# Design notebook: a 68-residue minibinder for a DUF1294 domain-containing protein

Target, DUF1294 domain-containing protein (possibly one domain of it): MANQDMNPFASITLKLFSYLAAAALAVALWVGWRSGALPGVLIKAYACASILSFVAYTIDKGSAVGRRRRLGERSLLLLDVAGGWPGGVIAQQLLRHKTSKISYQGWFWCAVVINVCALAAYWWHIP

Starting minibinder: DDDDDDDARVFEVLLAAVELIVDDDDDDDDGDGKVVAAIAALYAVLLNGGDDDVVERAIDFIRELKRR

Backbone model:
Amino acid sequence: MANQDMNPFASITLKLFSYLAAAALAVALWVGWRSGALPGVLIKAYACASILSFVAYTIDKGSAVGRRRRLGERSLLLLDVAGGWPGGVIAQQLLRHKTSKISYQGWFWCAVVINVCALAAYWWHIP
Amino acid sequence: DDDDDDDARVFEVLLAAVELIVDDDDDDDDGDGKVVAAIAALYAVLLNGGDDDVVERAIDFIRELKRR
Repeated sequence: MANQDMNPFASITLKLFSYLAAAALAVALWVGWRSGALPGVLIKAYACASILSFVAYTIDKGSAVGRRRRLGERSLLLLDVAGGWPGGVIAQQLLRHKTSKISYQGWFWCAVVINVCALAAYWWHIP
Repeated sequence: DDDDDDDARVFEVLLAAVELIVDDDDDDDDGDGKVVAAIAALYAVLLNGGDDDVVERAIDFIRELKRR
């Protein structure tokens, strides 16, 4: 199997898409909270999960460098599905961790889609 | 108002959860379990509005996992 690095255009596109997705979530949460459609506890949940995800990504990078036992990709994806993916986006870009791993990026964006769909379903069902 | 007290209690639980994840320096293979436990404890506190009983149980649960 050939080792494949993403070309520069794909890397830049993923980075921009990641930041745009996080910004879109922030705008959606702000709008929902201001309109009264989303409760403040949901925003707190996203914030807490994002902090946990950022911490987990930082530990995973540190463990790889320090030769410690690494957190599994499953753990990072669980945090991302739980609403931590904005923190994961920030950590991936700032720490340059897992940004080139295509298999992980595929699962990461599946987790993001799942979370966004759940948020949209919740918003849609509010009277 | 009570919302400020609830936020402080949620923050206490968040700090405990961060400590659990950060202080994973033993050779235990249960890192995924600690992440799930941290999420569960935090969401339990959030869903219950930072009730003192829930916060205390969540912190005890996290501290017990950290000791393992």

Structures and outcomes here are all computed; no change in binding was measured in a laboratory.

The target site is mostly greasy. Its helices present Val41, Ala45, Cys48, Ile51, Leu52, Val55, Ala56, Ile59, Leu78, Leu79 and Ala82, with Lys44 at one edge. Arg69, Arg70 and Arg74 add positive charge, and Ser75 offers a polar spot.

The binder places two helices against this surface. On helix 1, Leu14, Ala17, Val18, Ile21 and Val22 line up along target residues Cys48 to Ile59, while Asp7 forms a salt bridge with Lys44. On helix 2, Val35, Ile39, Leu42 and Leu46 supply greasy contacts, Asp32 hydrogen-bonds to Ser75, and Tyr43 touches Ala45 and hydrogen-bonds to the backbone of Ala82. Each round below is compared with the incumbent, the best design so far.

## Round 1: D29F + G31V + I39L + L42H

All four changes fall on helix 2. Binder Ile39 rests against target Leu79 and Ala82, and Leu42 against Cys48. Gly31 lightly meets Leu71 and Ser75; Asp29 has no steady partner. The variant comes out behind in the prediction, so the incumbent stays. The model gives no reliable placement for the new side chains. Polar His42 may suit the greasy surroundings of Cys48 poorly, though the round cannot isolate it.

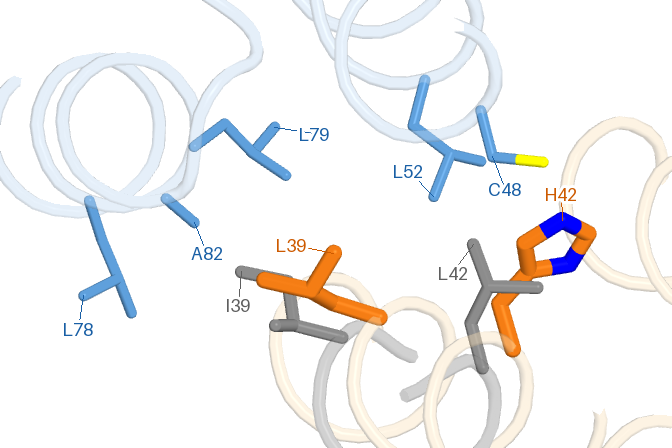
Close-up of I39L and L42H, with the old side chains in gray, the new ones in orange and target residues Cys48, Leu52, Leu78, Leu79 and Ala82 in blue. Dashes in these pictures mark polar contacts in a single prediction; the description keeps to bonds found in a majority of the models.

## Round 2: I21L + D24P + D25P + R68Q

Ile21, on helix 1, touches target Leu52 and Ala56. Asp24 and Asp25, in the loop after it, and Arg68, at the far end of the chain, have no steady contacts. The combination is predicted to bind better, and all four changes carry forward. Leu21 keeps Leu52 but loses Ala56, while Pro25 now meets Arg69. That added loop contact may help, but credit cannot be divided among the four.

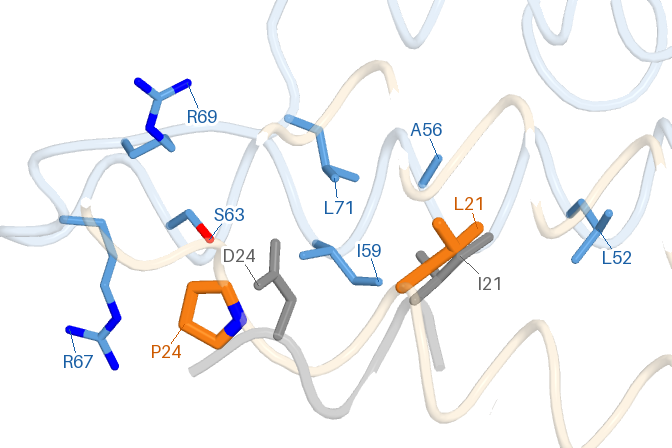
Close-up of I21L and D24P with target residues Leu52, Ala56, Ile59, Ser63, Arg67, Arg69 and Leu71.

## Round 3: A17M

Ala17 sits mid-helix 1, where its small side chain only grazes target Leu52. This single change is computed to be unfavorable, and Ala17 stays. No dependable pose emerges for Met17. Its much longer side chain may be too large for the space beside Leu52.

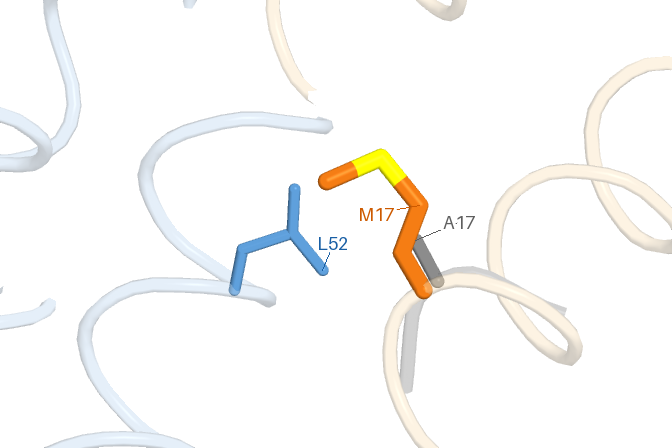
Close-up of A17M with target residue Leu52.

## Round 4: V18I

Val18, the next residue on helix 1, lies against target Val55. The variant is expected to be neither a stronger nor a weaker binder, and the incumbent keeps Val18. Ile18 holds the same contact with Val55. The two side chains are both greasy and differ little in size, which fits the level result.

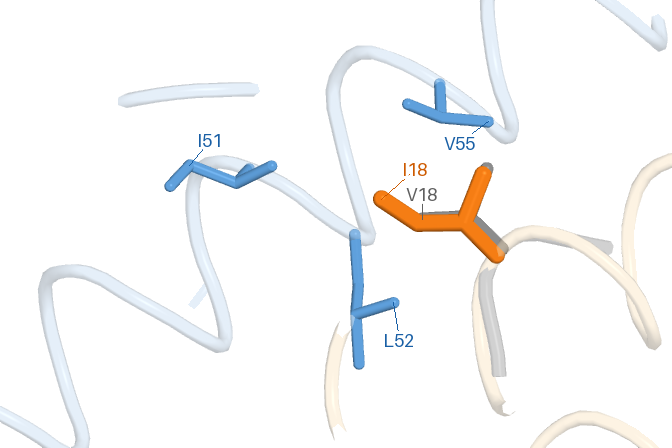
Close-up of V18I with target residues Ile51, Leu52 and Val55.

## Round 5: D1S + D4V + D5E + A17I

The first three changes are near the start of the binder, away from any steady target contact. Ala17 still only grazes Leu52. Together the changes are computed to be favorable, and all four join the incumbent. Ile17 makes a fuller contact with Leu52, and Val36 gains Leu78. In exchange, Leu14 loses Ile51, Val35 loses Ser75, and the hydrogen bond from Asp32's backbone to Ser75 disappears. The larger greasy surface at 17 is a plausible contributor, not a proven one.

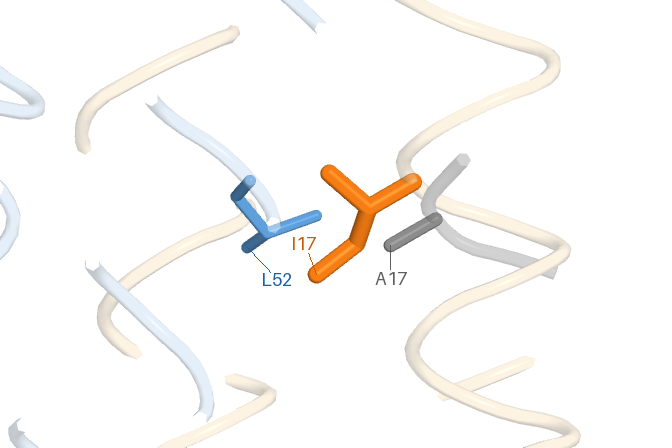
Close-up of A17I with target residue Leu52.

## Round 6: I17V + I39V

Both changes trim a greasy side chain: Ile17 against Leu52, and Ile39 against Leu79 and Ala82. The prediction puts this pair level with the incumbent, which is retained. Val17 keeps Leu52, but Val39 makes only light contact with Leu52 and Leu79. Val18 loses Val55, while Leu14 regains Ile51, Leu21 regains Leu52 and Asp32 touches Ser75. These gains may offset what the smaller side chains give up.

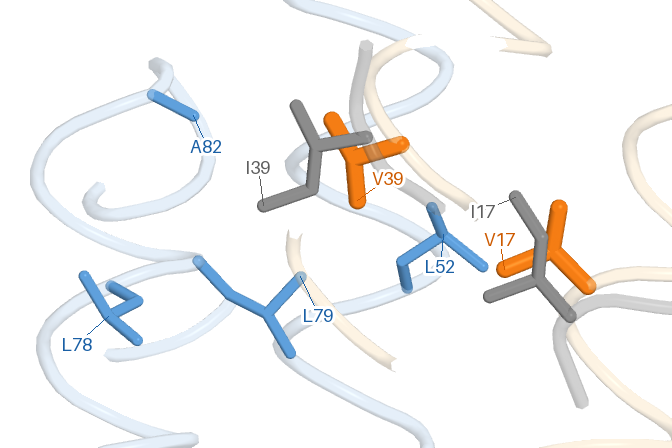
Close-up of I39V and I17V with target residues Leu52, Leu78, Leu79 and Ala82.

## Round 7: D32T + I39F

Asp32 now does several jobs on helix 2: it forms a salt bridge with target Arg74, hydrogen-bonds to Ser75's side chain and backbone, and lies against Leu78. Ile39 covers Leu79 and Ala82. The double change is expected to be a much weaker binder, and neither part is kept. The model cannot place either new residue reliably. Thr32 carries no charge to pair with Arg74, a likely part of the loss, although bulky Phe39 arrives with it.

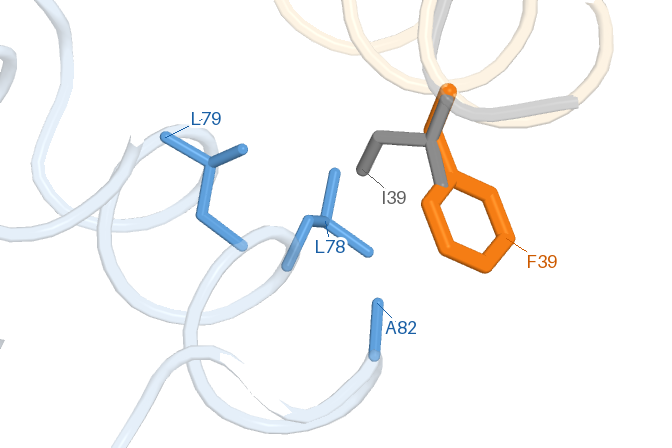
Close-up of I39F, with the variant laid onto the earlier design's pose, and target residues Leu78, Leu79 and Ala82.

## Round 8: D2P + D26E + L42I + L46V

Asp2 touches nothing steadily. Asp26, in the loop, forms a salt bridge with target Arg69. Leu42 lightly meets Cys48 and Leu52, and Leu46 covers Lys44, Ala45 and Cys48. The set is predicted to bind worse, and the incumbent stands. Ile42 rests on Cys48, and Val46 trades Cys48 for Val41. Glu26, however, has no steady partner: it has the same charge as Asp but a longer side chain, and the lost salt bridge may matter. Leu14 also shifts from Cys48 to Ile51, and Val36 loses Leu78 as Val35 gains Ser75.

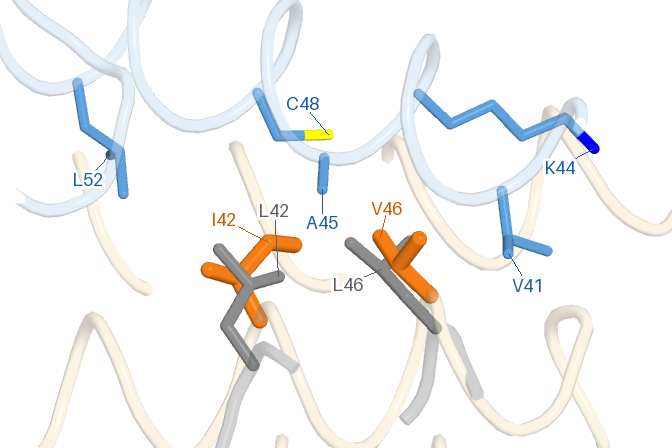
Close-up of L46V and L42I with target residues Val41, Lys44, Ala45, Cys48 and Leu52.

## Round 9: V22A

Val22, near the end of helix 1, lies against target Ile59. This lone change comes out ahead in the prediction, and Ala22 enters the incumbent. Ala22 only brushes Ile59, yet nearby Pro24 gains contacts with Arg69 and Arg70. The smaller side chain may make room for that shift.

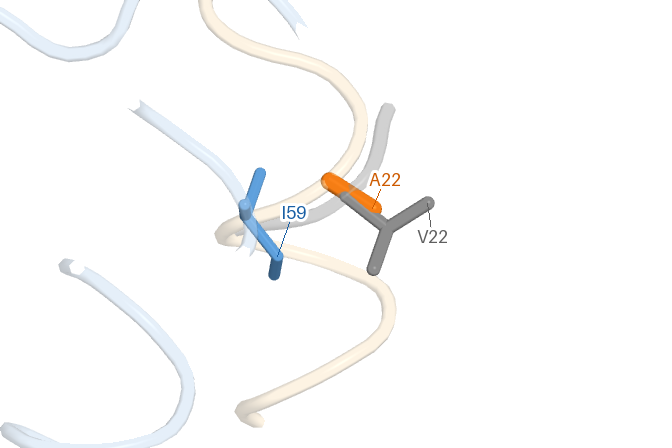
Close-up of V22A with target residue Ile59.

## Round 10: S1L + L46F

Ser1 has no steady contact; Leu46 covers target Lys44, Ala45 and Cys48. The pair falls far behind in the prediction and is dropped. Phe46 touches all three of those residues and Val41 too, so local contact is not what is missing. Elsewhere, Pro24 loses both arginines, and Asp32 loses its side-chain hydrogen bond to Ser75's backbone. The bulky aromatic ring may disturb the fit, but S1L is not separated from it.

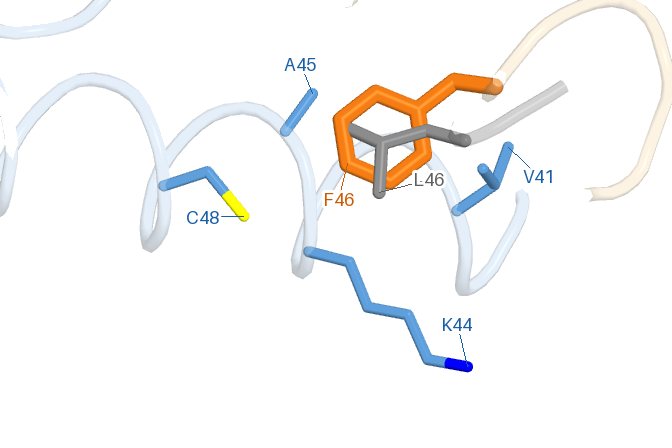
Close-up of L46F with target residues Val41, Lys44, Ala45 and Cys48.

## Round 11: I17L + D23P + D32N + I39L

Ile17 touches Leu52, and Ile39 touches Leu79 and Ala82. Asp23 forms a salt bridge with Arg69; Asp32 has its salt bridge with Arg74 and hydrogen bonds to Ser75. The outcome is computed to be strongly unfavorable, and the incumbent is unchanged. Leu17 keeps Leu52, and Leu39 even adds Leu78. Asn32 keeps hydrogen bonds to Ser75 but loses the salt bridge, Pro23 has no steady partner, and Pro24 leaves both arginines. Removing two negative charges that face arginines is a likely cost.

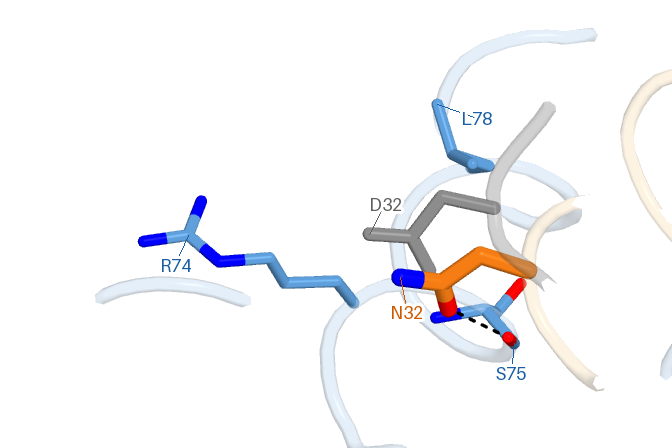
Close-up of D32N with target residues Arg74, Ser75 and Leu78.

## Round 12: L21I + G31A + L42P + L46I

Leu21 meets target Leu71 and Leu79, Gly31 grazes Ser75, Leu42 covers Cys48, and Leu46 covers Lys44, Ala45 and Cys48. This variant is predicted to bind far worse, and none of it is adopted. None of the four new residues gets a trustworthy placement. Proline fits poorly in the middle of a helix, so L42P is a reasonable suspect, though untested alone.

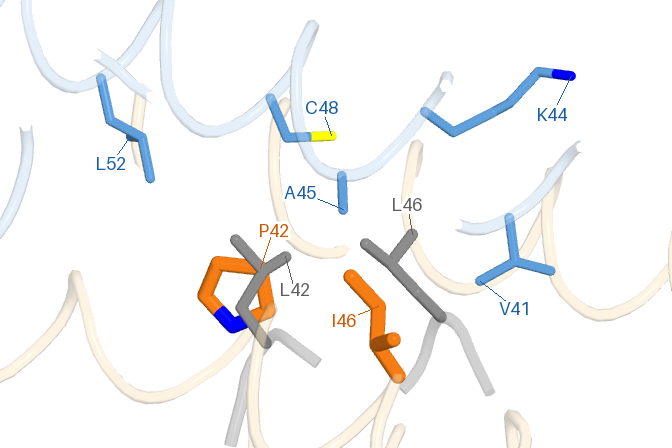
Close-up of L46I and L42P with target residues Val41, Lys44, Ala45, Cys48 and Leu52.

## Round 13: L14Q + L42N

Leu14 on helix 1 and Leu42 on helix 2 both cover target Cys48, and Leu14 also reaches Leu52. With both replaced, the design is expected to be a far weaker binder, and the two leucines remain. The model settles on no clear position for Gln14 or Asn42. Both are polar where the target is greasy, a mismatch that probably contributes.

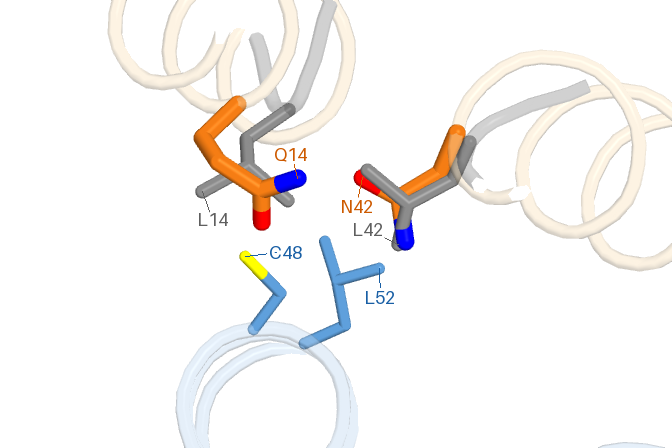
Close-up of L14Q and L42N with target residues Cys48 and Leu52.

## Round 14: V18I + D29E + L42N + L46I

Val18 lies on target Val55, Asp29 grazes Arg74, Leu42 covers Cys48, and Leu46 covers Lys44, Ala45 and Cys48. The prediction places this set well behind the incumbent, which carries on unaltered. Again the new side chains have no dependable pose. Polar Asn42 against Cys48 may be the main liability, but the bundle leaves that open.

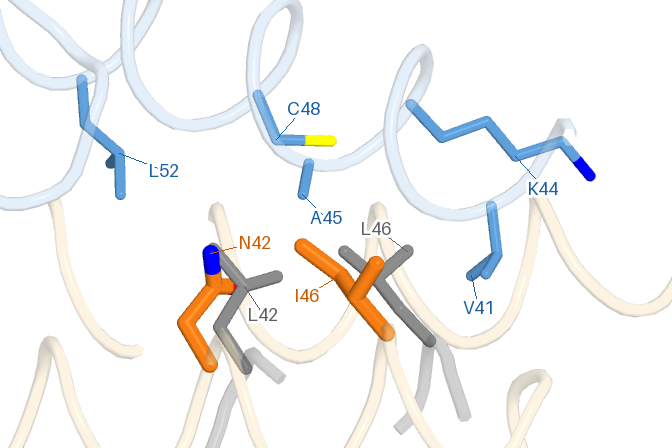
Close-up of L46I and L42N with target residues Val41, Lys44, Ala45, Cys48 and Leu52.

## Round 15: S1W + A22D + P25Q + L46I

Ser1 is free of the target, Ala22 brushes Ile59, Pro25 brushes Arg69, and Leu46 covers Lys44, Ala45 and Cys48. The combination is computed to be highly unfavorable and is set aside. Ile46 keeps its three partners and adds Val41, but Leu42 loses Cys48 and Pro24 loses Arg70. Asp22 puts a charge beside greasy Ile59, which may be costly.

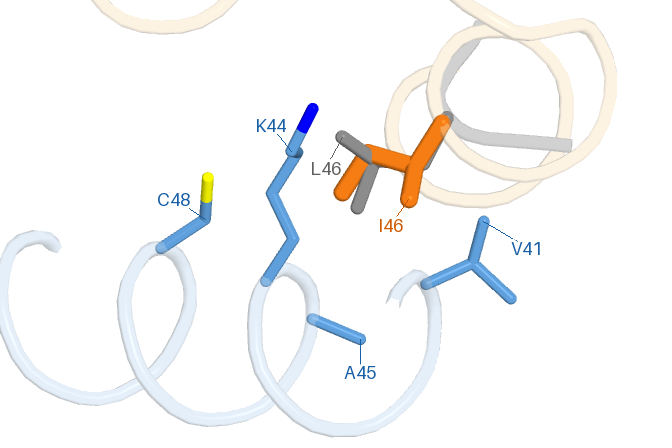
Close-up of L46I with target residues Val41, Lys44, Ala45 and Cys48.

## Round 16: G31A + L46I

Gly31 grazes target Ser75, and Leu46 covers Lys44, Ala45 and Cys48. The pair is predicted to bind better, and both changes carry forward. Ala31 still only grazes Ser75. Ile46 adds Val41 to its three partners, while Leu47 loses Val41 and Pro24 loses Arg70. Fuller greasy contact at 46 may help, though Ala31 could share the credit.

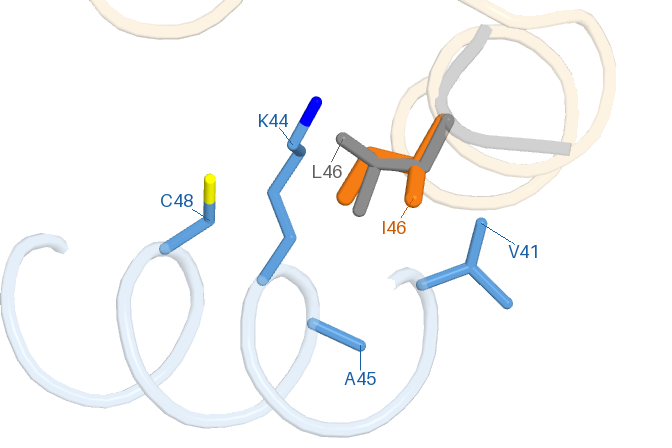
Close-up of L46I with target residues Val41, Lys44, Ala45 and Cys48.

## Round 17: V10I + D28N

Val10, early on helix 1, lightly meets target Cys48; Asp28, at the start of helix 2, has no steady partner. The result is a tie in the prediction, and the incumbent keeps Val10 and Asp28. Ile10 lightly reaches Lys44 as well as Cys48, Asn28 brushes Arg70 and Gly72, and Pro24 regains Arg70. The new side chains' contacts are slight, consistent with little net effect.

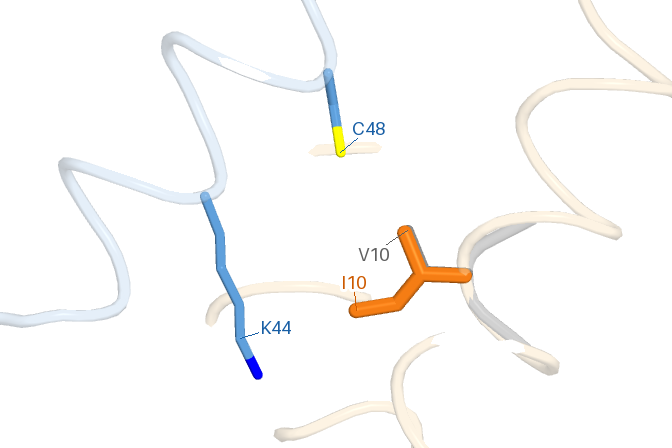
Close-up of V10I with target residues Lys44 and Cys48.

## Round 18: L21G + D26S + L42I + L47F

Leu21 rests on target Leu71, Asp26 lightly meets Arg69, Leu42 covers Cys48, and Leu47 brushes Val41. Together these changes come out far behind in the prediction, and all are rejected. No reliable pose is available for the variant residues. Gly21 has no side chain to cover Leu71, one probable loss among several possible ones.

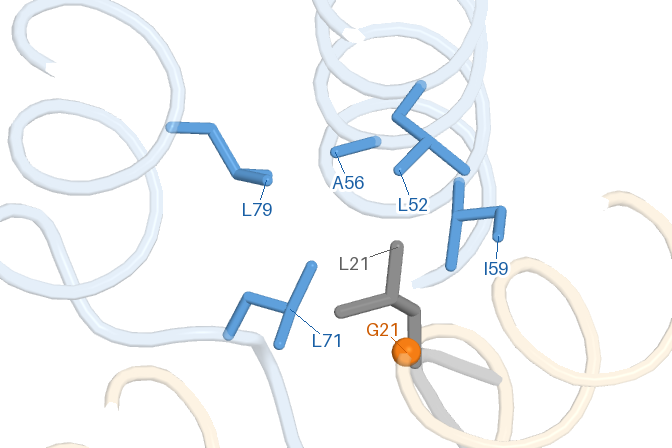
Close-up of L21G, with the variant laid onto the earlier design's pose, and target residues Leu52, Ala56, Ile59, Leu71 and Leu79.

## Round 19: D3E + V18I + D52E

Asp3 and Asp52 have no steady target contacts, and Val18 lies on Val55. The trio is expected to be a stronger binder, and all three changes are taken up. Ile18 keeps Val55; Glu3 and Glu52 remain without steady partners. The contacts do not explain the gain, and V18I alone made no difference in its earlier test.

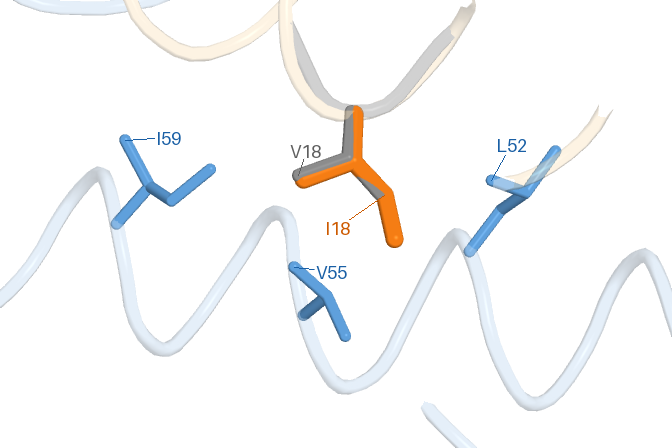
Close-up of V18I with target residues Leu52, Val55 and Ile59.

## The final design

The incumbent after Round 19 is the best design overall, and it is predicted to bind far better than the starting one.

Final minibinder: SDEVEDDARVFEVLLAIIELLADPPDDDDDADGKVVAAIAALYAVILNGGDEDVVERAIDFIRELKRQ

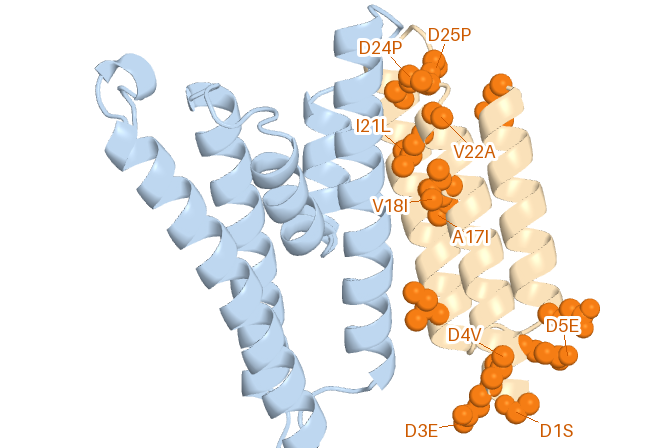
The whole final complex, with the target in pale blue, the binder in pale orange and the side chains that differ from the start as orange spheres.

## What this target wants from a binder

The predictions favor greasy, medium-sized side chains along both binder helices. On helix 1, Leu14, Ile17, Ile18 and Leu21 cover target residues from Cys48 to Val55, plus Leu71. Position 17 accepts Ile, and Val in a tied pair; Met alone is unfavorable. Val and Ile are interchangeable at 18 when tested alone. Position 22 favors small Ala over Val, the clearest single-change gain.

On helix 2, Val35, Val36, Ile39, Leu42 and Ile46 cover the rest of the greasy surface. Every set that replaces Leu42 loses, whether with His, Asn, Pro or Ile, so keeping Leu is the safer choice, though no change there was tested alone. Ile46 appears in both winning and losing sets, so its benefit depends on company or remains unproven; Phe46 appears only in a large loss.

Negative charge belongs opposite the target's basic residues: Asp7 by Lys44, Asp23 and Asp26 by Arg69, and Asp29 and Asp32 by Arg74. Asp32 also hydrogen-bonds to Ser75, and sets that replace it with Thr or Asn lose heavily. Pro24 adds contact with Arg69 and Arg70, while Tyr43, never varied, holds Ala45 and the backbone of Ala82.

What to avoid, as far as these bundled tests can show, is polar side chains against the greasy surface, oversized ones at 17 and probably 46, and the loss of acids that face arginines. More contact at one position does not guarantee stronger predicted binding.